A minibinder against universal stress protein F

The surface that this binder covers on universal stress protein F, from Gammaproteobacteria, takes in an acidic loop, one face of a helix, a stretch rich in hydrophobic and aromatic side chains, and an arginine-bearing loop. The binder has 63 residues and lays its second helix across this site, with further contacts from the preceding loop and its third helix. All structures and binding effects here are computed, and none has been measured.

Target sequence: MYNTILVPIDVTEDALTQMLVPHVNAMQKMNNATVHFLAVTAPISNYLRYGGTILPSDFPDDQKQIEIILNELNEKIKLFSVPADKVQATATIGSVKDEILAMAEDIKADVILLGSRRPSMSTYLLGSNAASVVRYAKTSVFVVR

Starting binder sequence: MTEEQREELIKALEALDELAEENEDNEEKSQLIFNLKLFARQALKEDSETYFKIYEEFAKFLN

In silico complex, binder last:
Amino acid sequence: MYNTILVPIDVTEDALTQMLVPHVNAMQKMNNATVHFLAVTAPISNYLRYGGTILPSDFPDDQKQIEIILNELNEKIKLFSVPADKVQATATIGSVKDEILAMAEDIKADVILLGSRRPSMSTYLLGSNAASVVRYAKTSVFVVR
Amino acid sequence: MTEEQREELIKALEALDELAEENEDNEEKSQLIFNLKLFARQALKEDSETYFKIYEEFAKFLN
């Protein structure tokens, strides 16, 4: 069934990550799948040019931002029961929906597992990135609620 | 960091979660909110005055 699973992770959204855990664990175990975890971050260099304040000497640049995000992603991966030799982890800078779609193509993913931001009790809506991925992905998309 | 600074960041993270929902369709603002959440979390995790100052500078762009 699914042999290569793409799991986008927002490292700043602990509740969304927790929602993914049982589904990723179950799906990975079915075929001993490879799970590729992806964290996407936004560039910060544009803001540095517009700030008028002296910044601390260890203020992150884009490369440091990627390191921070990857470290956070590796911590989140520990929540899952995916065997270490089946884990792939990547941090990128860019548009969340574009980076997810590009990675799915690059790794030839069979399925993308997405968390959905919880809507109000009267309405259940997908977040804009999740809706875009569902619309444009060439793979199956599993939206976890 | 002071305890007052820590409490400020904790409250900010809750407000930033709501702002992220309200601004899902604005990529530039969504990226800024993501970075603010990351800086606040790093400041709290490491007890870092440096990340607190970074958070404050970036928060000015929320207007």
């Amino acid at each position: 069934m699914y042999n290569t699973i793409l799991v986008p992770i927002d490292v700043t959204e602990d509740a969304l990550t927790q929602m993914l855990v049982p589904h990723v664990n179950a799906m990975q175990k079915m075929n001993n799948a490879t799970v590729h975890f992806l964290a996407v971050t936004a560039p910060i260099s544009n803001y540095l040019r517009y700030g008028g304040t002296i910044l601390p000497s260890d203020f992150p640049d884009d490369q440091k931002q990627i390191e921070i995000i990857l470290n956070e992603l590796n911590e989140k991966i520990k929540l899952f029961s995916v065997p270490a030799d089946k884990v792939q982890a990547t941090a990128t800078i860019g548009s969340v929906k574009d980076e997810i779609l590009a990675m799915a193509e690059d790794i030839k993913a069979d399925v993308i597992l997405l968390g959905s931001r919880r809507p109000s009790m009267s309405t259940y809506l997908l977040g804009s990135n999740a809706a875009s991925v569902v619309r444009y992905a060439k793979t199956s998309v599993f939206v976890v609620r | 960091m002071t305890e007052e600074q820590r409490e400020e960041l904790i409250k900010a993270l809750e407000a930033l979660d709501e702002l992220a929902e309200e601004n899902e369709d604005n990529e530039e603002k969504s990226q800024l909110i993501f970075n603010l959440k990351l800086f606040a979390r790093q400041a709290l995790k490491e007890d870092s005055e440096t990340y607190f100052k970074i958070y404050e500078e970036f928060a000015k762009f929320l207007n």

Each trial edits the reference, meaning the best binder so far, and is compared with it. Edits carry forward only when a variant becomes the new reference.

1. Against the target, the K37Q variant is predicted to perform worse than the reference. In the binder's second helix, K37 rests against the target's T12, hydrogen bonds to it and forms a salt bridge with the target's E13. Glutamine keeps only the packing, which suggests that this acidic loop prefers a positively charged partner.

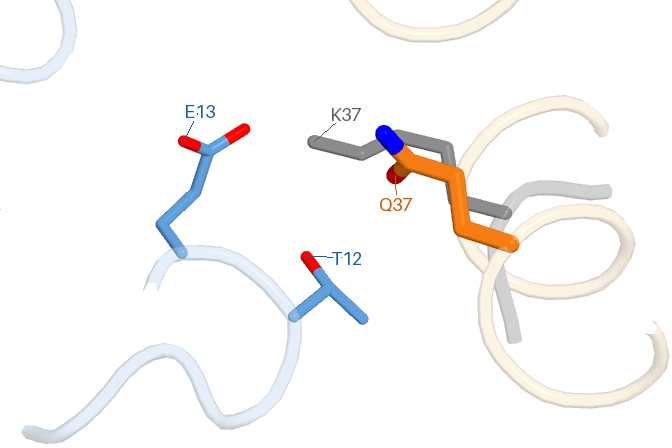
K37Q, with the old side chain in gray, the new one in orange and target residues T12 and E13 in blue. In every panel, a dashed line is a polar contact in that particular model; the discussion ignores those that don't recur across predictions.

2. There is reason to expect that E21K, E24D and K37R together weaken binding. K21, in the first helix, gains contact with the target's R118. In the binder's loop, the shorter D24 still pairs with the target's R117 but no longer lies against G127, while R37 preserves the lysine's interactions. Binder L38 also loses the target's I68. With the salt bridges intact, the contacts offer no clear explanation.

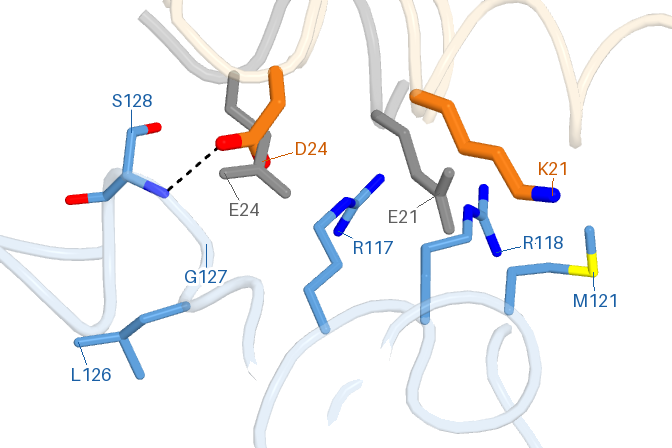
E24D and E21K near target residues R117, R118, G127 and S128.

3. The combination of E24H, E28N and R41T is predicted to reduce affinity. H24 lies against the target's R117 loop but gives up the salt bridge and the hydrogen bonds with S128. Binder position 28 makes little contact either way. In the second helix, R41 reaches the target's V11 backbone, T12 and D14, whereas the short threonine holds on to nothing. Losses at either 24 or 41 could account for the result.

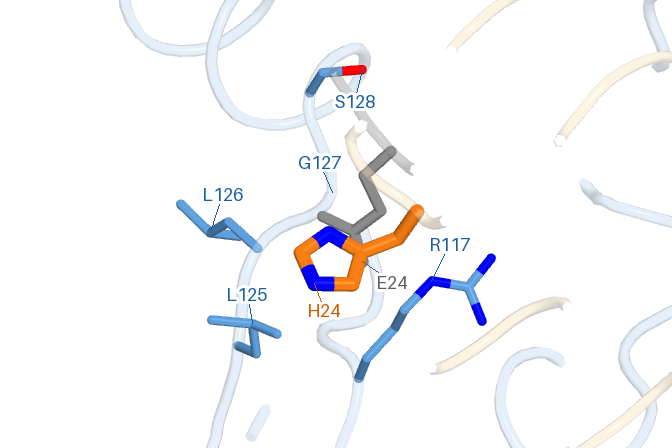
E24H near target residues R117, L125, G127 and S128.

4. With F39Y, predicted binding improves greatly. The phenylalanine, in the second helix, only grazes the target's I44, P60 and Q65. Tyrosine settles against P60, Q65 and I68 and hydrogen bonds to Q65. Its hydroxyl probably anchors a ring that otherwise sits loosely on this partly polar surface. This variant becomes the reference.

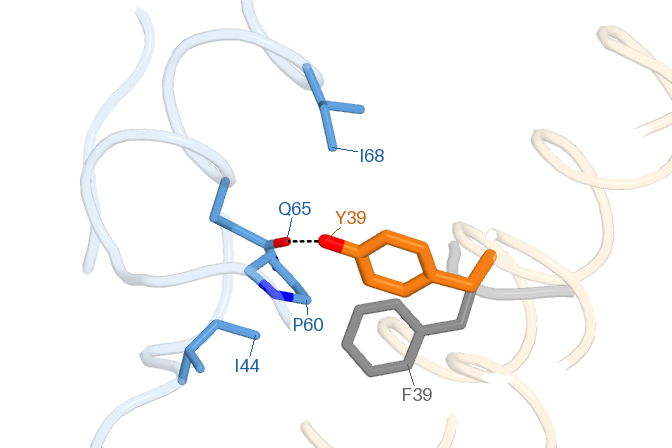
F39Y among target residues I44, P60, Q65 and I68.

5. For E24V, the computed call is far worse. Valine touches the target's R117 and L125 and makes a main-chain hydrogen bond with S128, but it loses the salt bridge and the contact with G127. Farther away, binder N35 and Y39 loosen their contacts around the target's Q65. The glutamate may therefore help to seat the binder as a whole, besides supplying a charge.

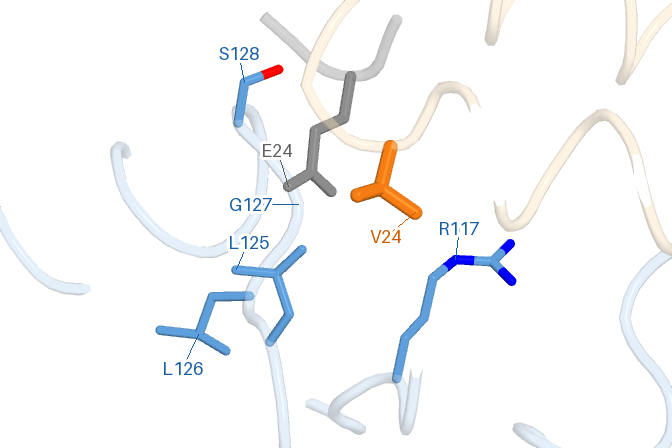
E24V beside target residues R117, L125, G127 and S128.

6. It seems from the prediction that the variant with E24D, Q31L and F34S binds much less strongly than the reference. In the second helix, F34 covers the target's D10, T12, T41 and I69, a space that serine cannot fill. D24 keeps its salt bridge but loses the target's G127 and S128, and L31 meets the target's A42 just as glutamine does. Removing the ring is a plausible cause, though the loop edit may share the cost.

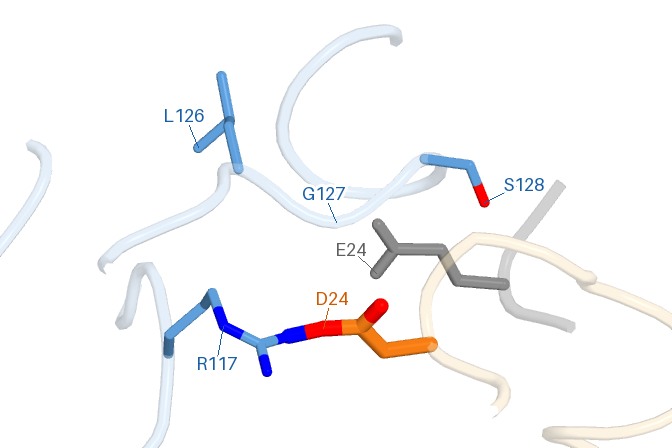
E24D beside target residues R117, G127 and S128.

7. Against the target, the variant carrying E24G, L32M and F34W is predicted to perform far worse. W34 adds hydrogen bonds to the target's D10 and T12, and M32, also in the second helix, extends from the target's Y47 to Y50. Glycine, however, gives up nearly all contact at position 24 and makes the loop more flexible. That loss may outweigh the additions, although neither larger side chain is tested alone.

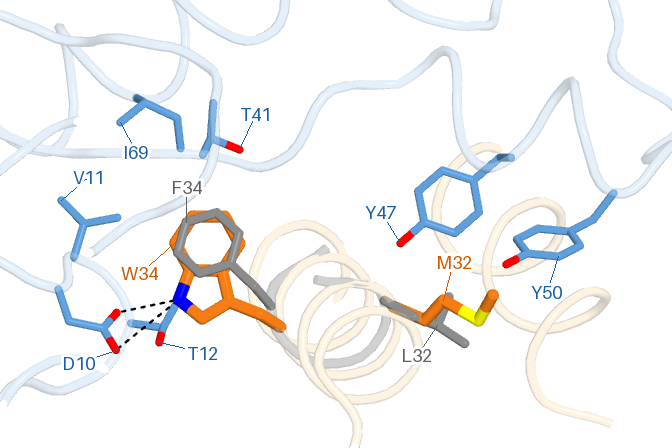
F34W and L32M with target residues D10, T12, Y47, Y50 and I69.

8. There is reason to expect that E57V makes binding neither stronger nor weaker. At this third-helix position, glutamate and valine both lean on the target's P56 and F59, so the charge appears dispensable. The reference keeps E57.

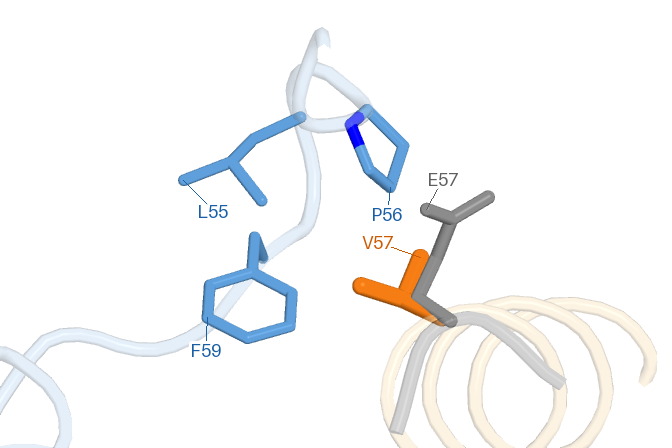
E57V next to target residues L55, P56 and F59.

9. Taken together, A20Q, Y39F and R41K are predicted to reduce affinity sharply. Position 20, in the first helix, stays at the fringe of the interface. F39 touches the target's I44 but forfeits the tyrosine's contacts with P60, Q65 and I68. K41 keeps the target's T12 and loses V11 and D14. Reversing the edit from trial 4 probably explains much of the drop.

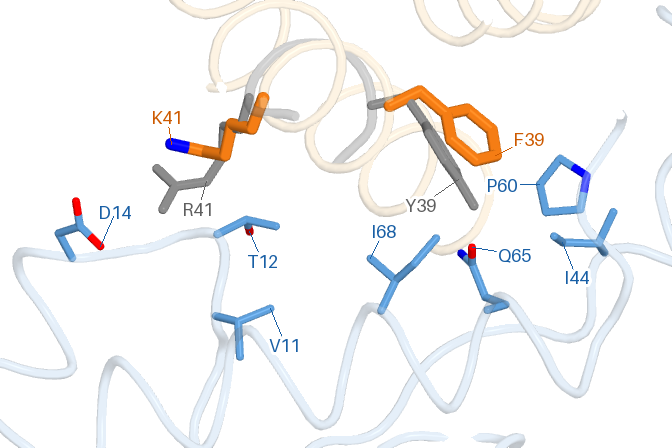
Y39F and R41K with target residues T12, D14, I44, Q65 and I68.

10. With E24V, D25S and F58V, modelled binding weakens greatly. V24 again lacks the salt bridge to the target's R117, and its loop neighbour S25 loses the aspartate's hydrogen bond to the target's S128. In the third helix, V58 still meets the target's Y47 and F59 but no longer reaches I44. Since E24V alone is already very costly, the other edits are hard to judge.

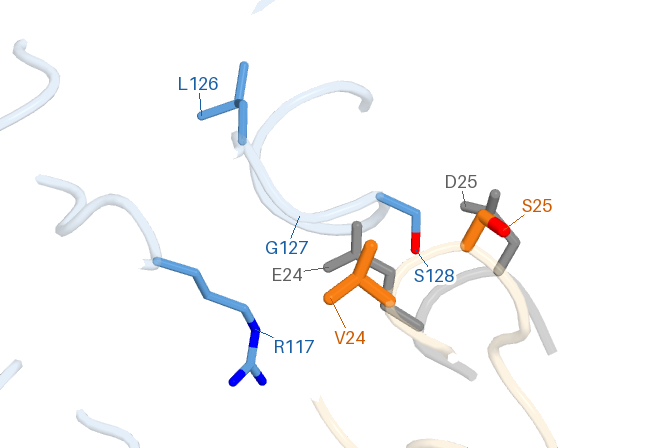
E24V and D25S beside target residues R117, G127 and S128.

11. It seems that the A20S variant binds about as strongly as the reference in the prediction. Serine adds a hydrogen bond to the target's R117, while binder E27 loses its salt bridge with the target's K97. These changes may cancel, or the new bond may offer little over one to water. The reference keeps A20.

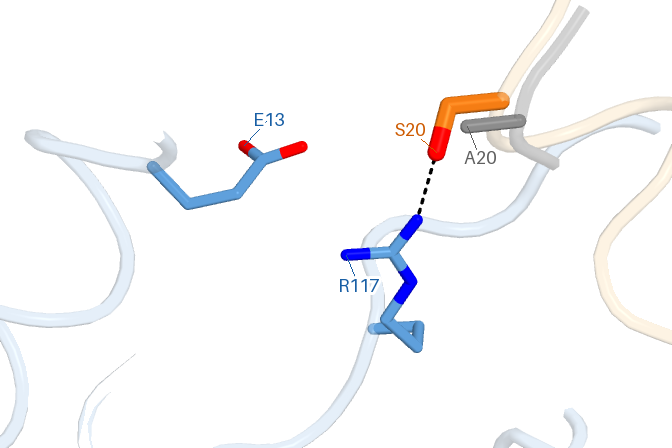
A20S near target residues E13 and R117.

12. For A20E, the computed call is no difference. The new carboxylate sits near the target's D10 and E13, where it should be repelled, but binder K45 gains a salt bridge with the target's E75. Whether through compensation or its peripheral location, position 20 appears tolerant. The edit is not retained.

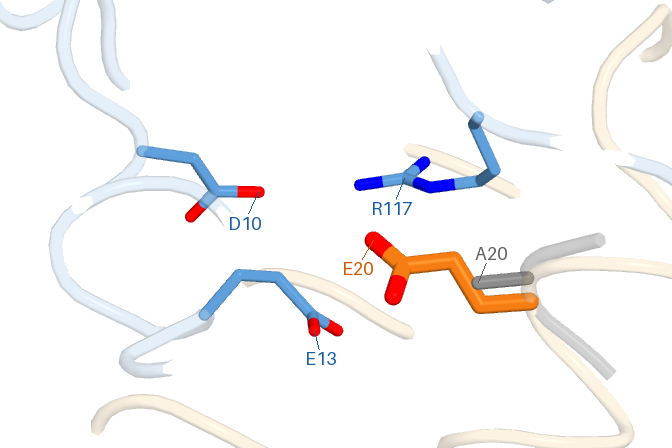
A20E near target residues D10, E13 and R117.

13. Against the target, the variant with Y39M, R41N and K45Y is predicted to perform far worse. Its placement on the target is too uncertain for new contacts to be read. The edits remove the tyrosine that engages the target's Q65 and the positive charges that pair with its D14 and E72, so the second helix may lose too much support at once.

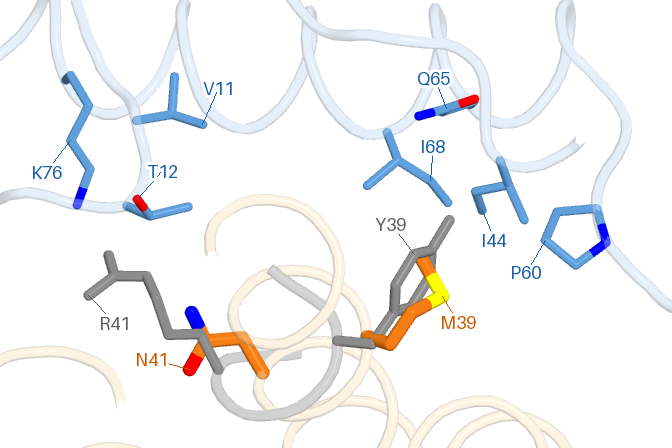
Y39M and R41N with target residues V11, T12, P60, Q65 and I68.

14. There is reason to expect that Q31N, R41K and Q42L, all in the second helix, together strengthen binding. N31 stays against the target's A42. K41 gives up the hydrogen bond to the target's V11, but here it keeps T12 and D14 while avoiding arginine's close approach to the positive K76. L42 loses the target's I68 and replaces a hydrogen bond to E72 with packing. Reduced repulsion or added nonpolar contact could be responsible, but no edit is isolated. This variant, which retains Y39, becomes the reference.

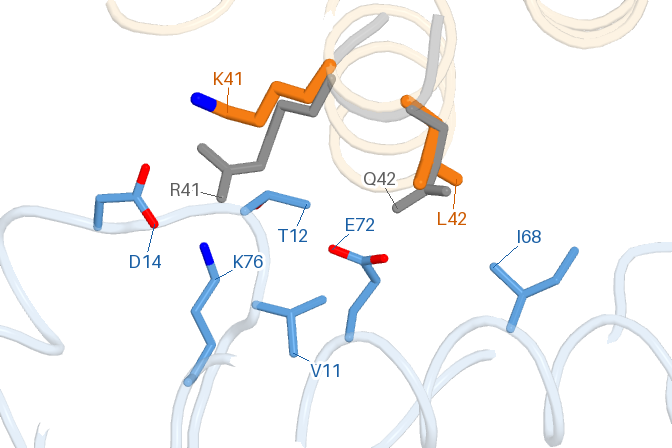
R41K and Q42L with target residues T12, D14, I68, E72 and K76.

15. The combination of E21D, E24K and F58V is predicted to reduce affinity. Binder position 21 remains marginal. K24 reverses the charge facing the target's R117, losing that salt bridge and the contact with G127, and V58 falls short of the target's F59. The result fits the earlier losses at position 24, though the smaller side chain at 58 may contribute.

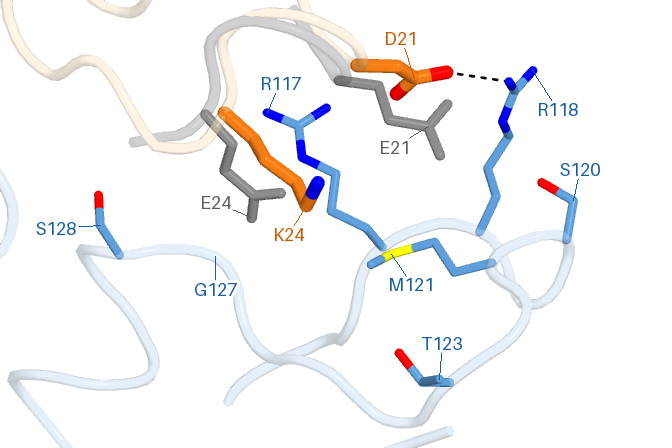
E24K and E21D near target residues R117, S120, G127 and S128.

16. With N35S, predicted binding weakens. From the middle of the second helix, N35 hydrogen bonds to the target's Q65, whereas the shorter serine finds no lasting partner. Binder Y39 also loses its bond to Q65, and K41 its bridge to the target's D14. The asparagine probably helps to hold this face of the helix in position.

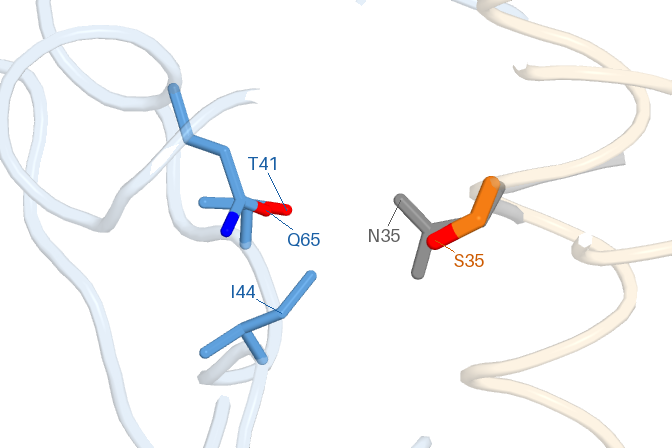
N35S among target residues T41, I44 and Q65.

17. For K37Y, the computed call is worse. Tyrosine still lies against the target's T12 but cannot form a salt bridge with E13, and binder K41 loses its pairing with the target's D14. As with glutamine in trial 1, packing without a positive charge appears insufficient here.

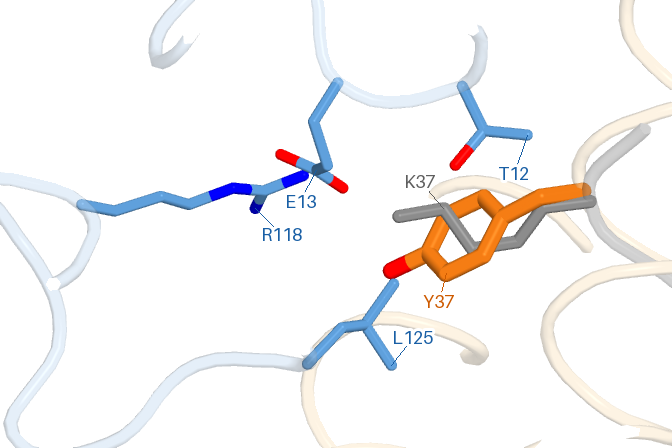
K37Y with target residues T12, E13, R118 and L125.

18. It seems from the prediction that E57V, now made in the newer reference, leaves binding about as strong as before. Valine trades the target's I54 for L55 and P56 while keeping F59, and the edit is not retained. Binder E24 loses its salt bridge to the target's R117 without evident cost, a caution against attributing the value of E24 to that bridge alone.

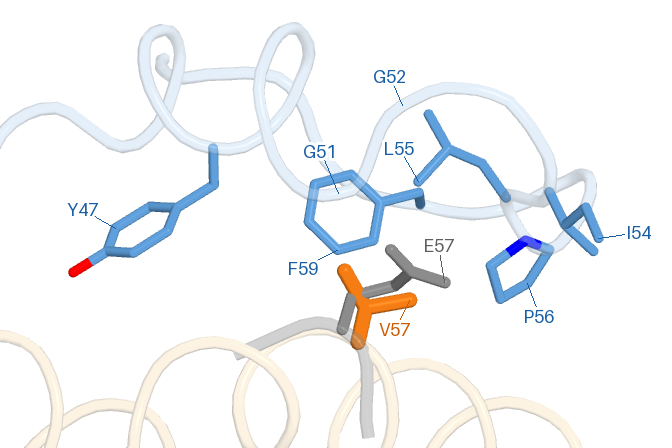
E57V among target residues I54, L55, P56 and F59.

The best design is the variant from trial 14, which differs from the start by Q31N, F39Y, R41K and Q42L. It is predicted to bind far better than the starting design, and its interface is modelled with confidence.

Final binder sequence: MTEEQREELIKALEALDELAEENEDNEEKSNLIFNLKLYAKLALKEDSETYFKIYEEFAKFLN

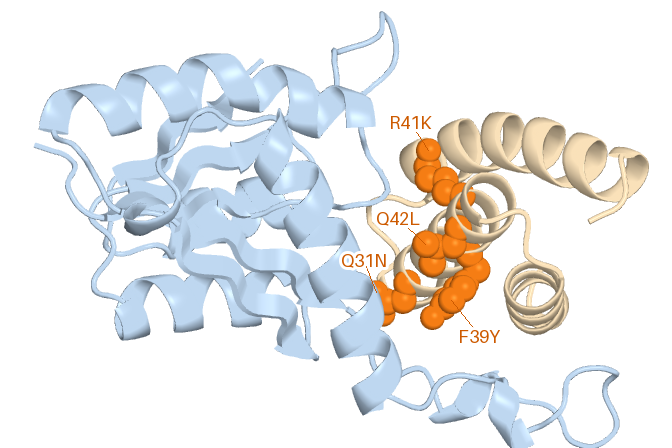
The whole final complex, with the target in pale blue, the binder in pale orange and the side chains that differ from the start as orange spheres.

The predictions favor a second helix that matches the mixed chemistry beneath it. The clearest gain comes from tyrosine at 39, whose ring lies against the target's I68 and whose hydroxyl joins binder N35 in bonding to the target's Q65. Positive side chains at 37 and 41 suit the target's acidic E13 and D14, and binder K45 pairs with the target's E72, although only position 37 is tested alone. N31, K41 and L42 are favored as a set. In the binder's loop, glutamate at 24 fits the target's R117, G127 and S128, probably through both length and charge, and every variant that replaces it fares worse.

Binder F34 fills the space between the target's acidic loop and I69, and F58 meets the target's hydrophobic I44, Y47 and F59. Both look worth keeping, though that evidence comes only from combined edits. The predictions argue against replacing E24, neutralizing K37, shortening N35 or removing the hydroxyl of Y39. Positions 20 and 57 tolerate the single edits tried but offer no predicted gain.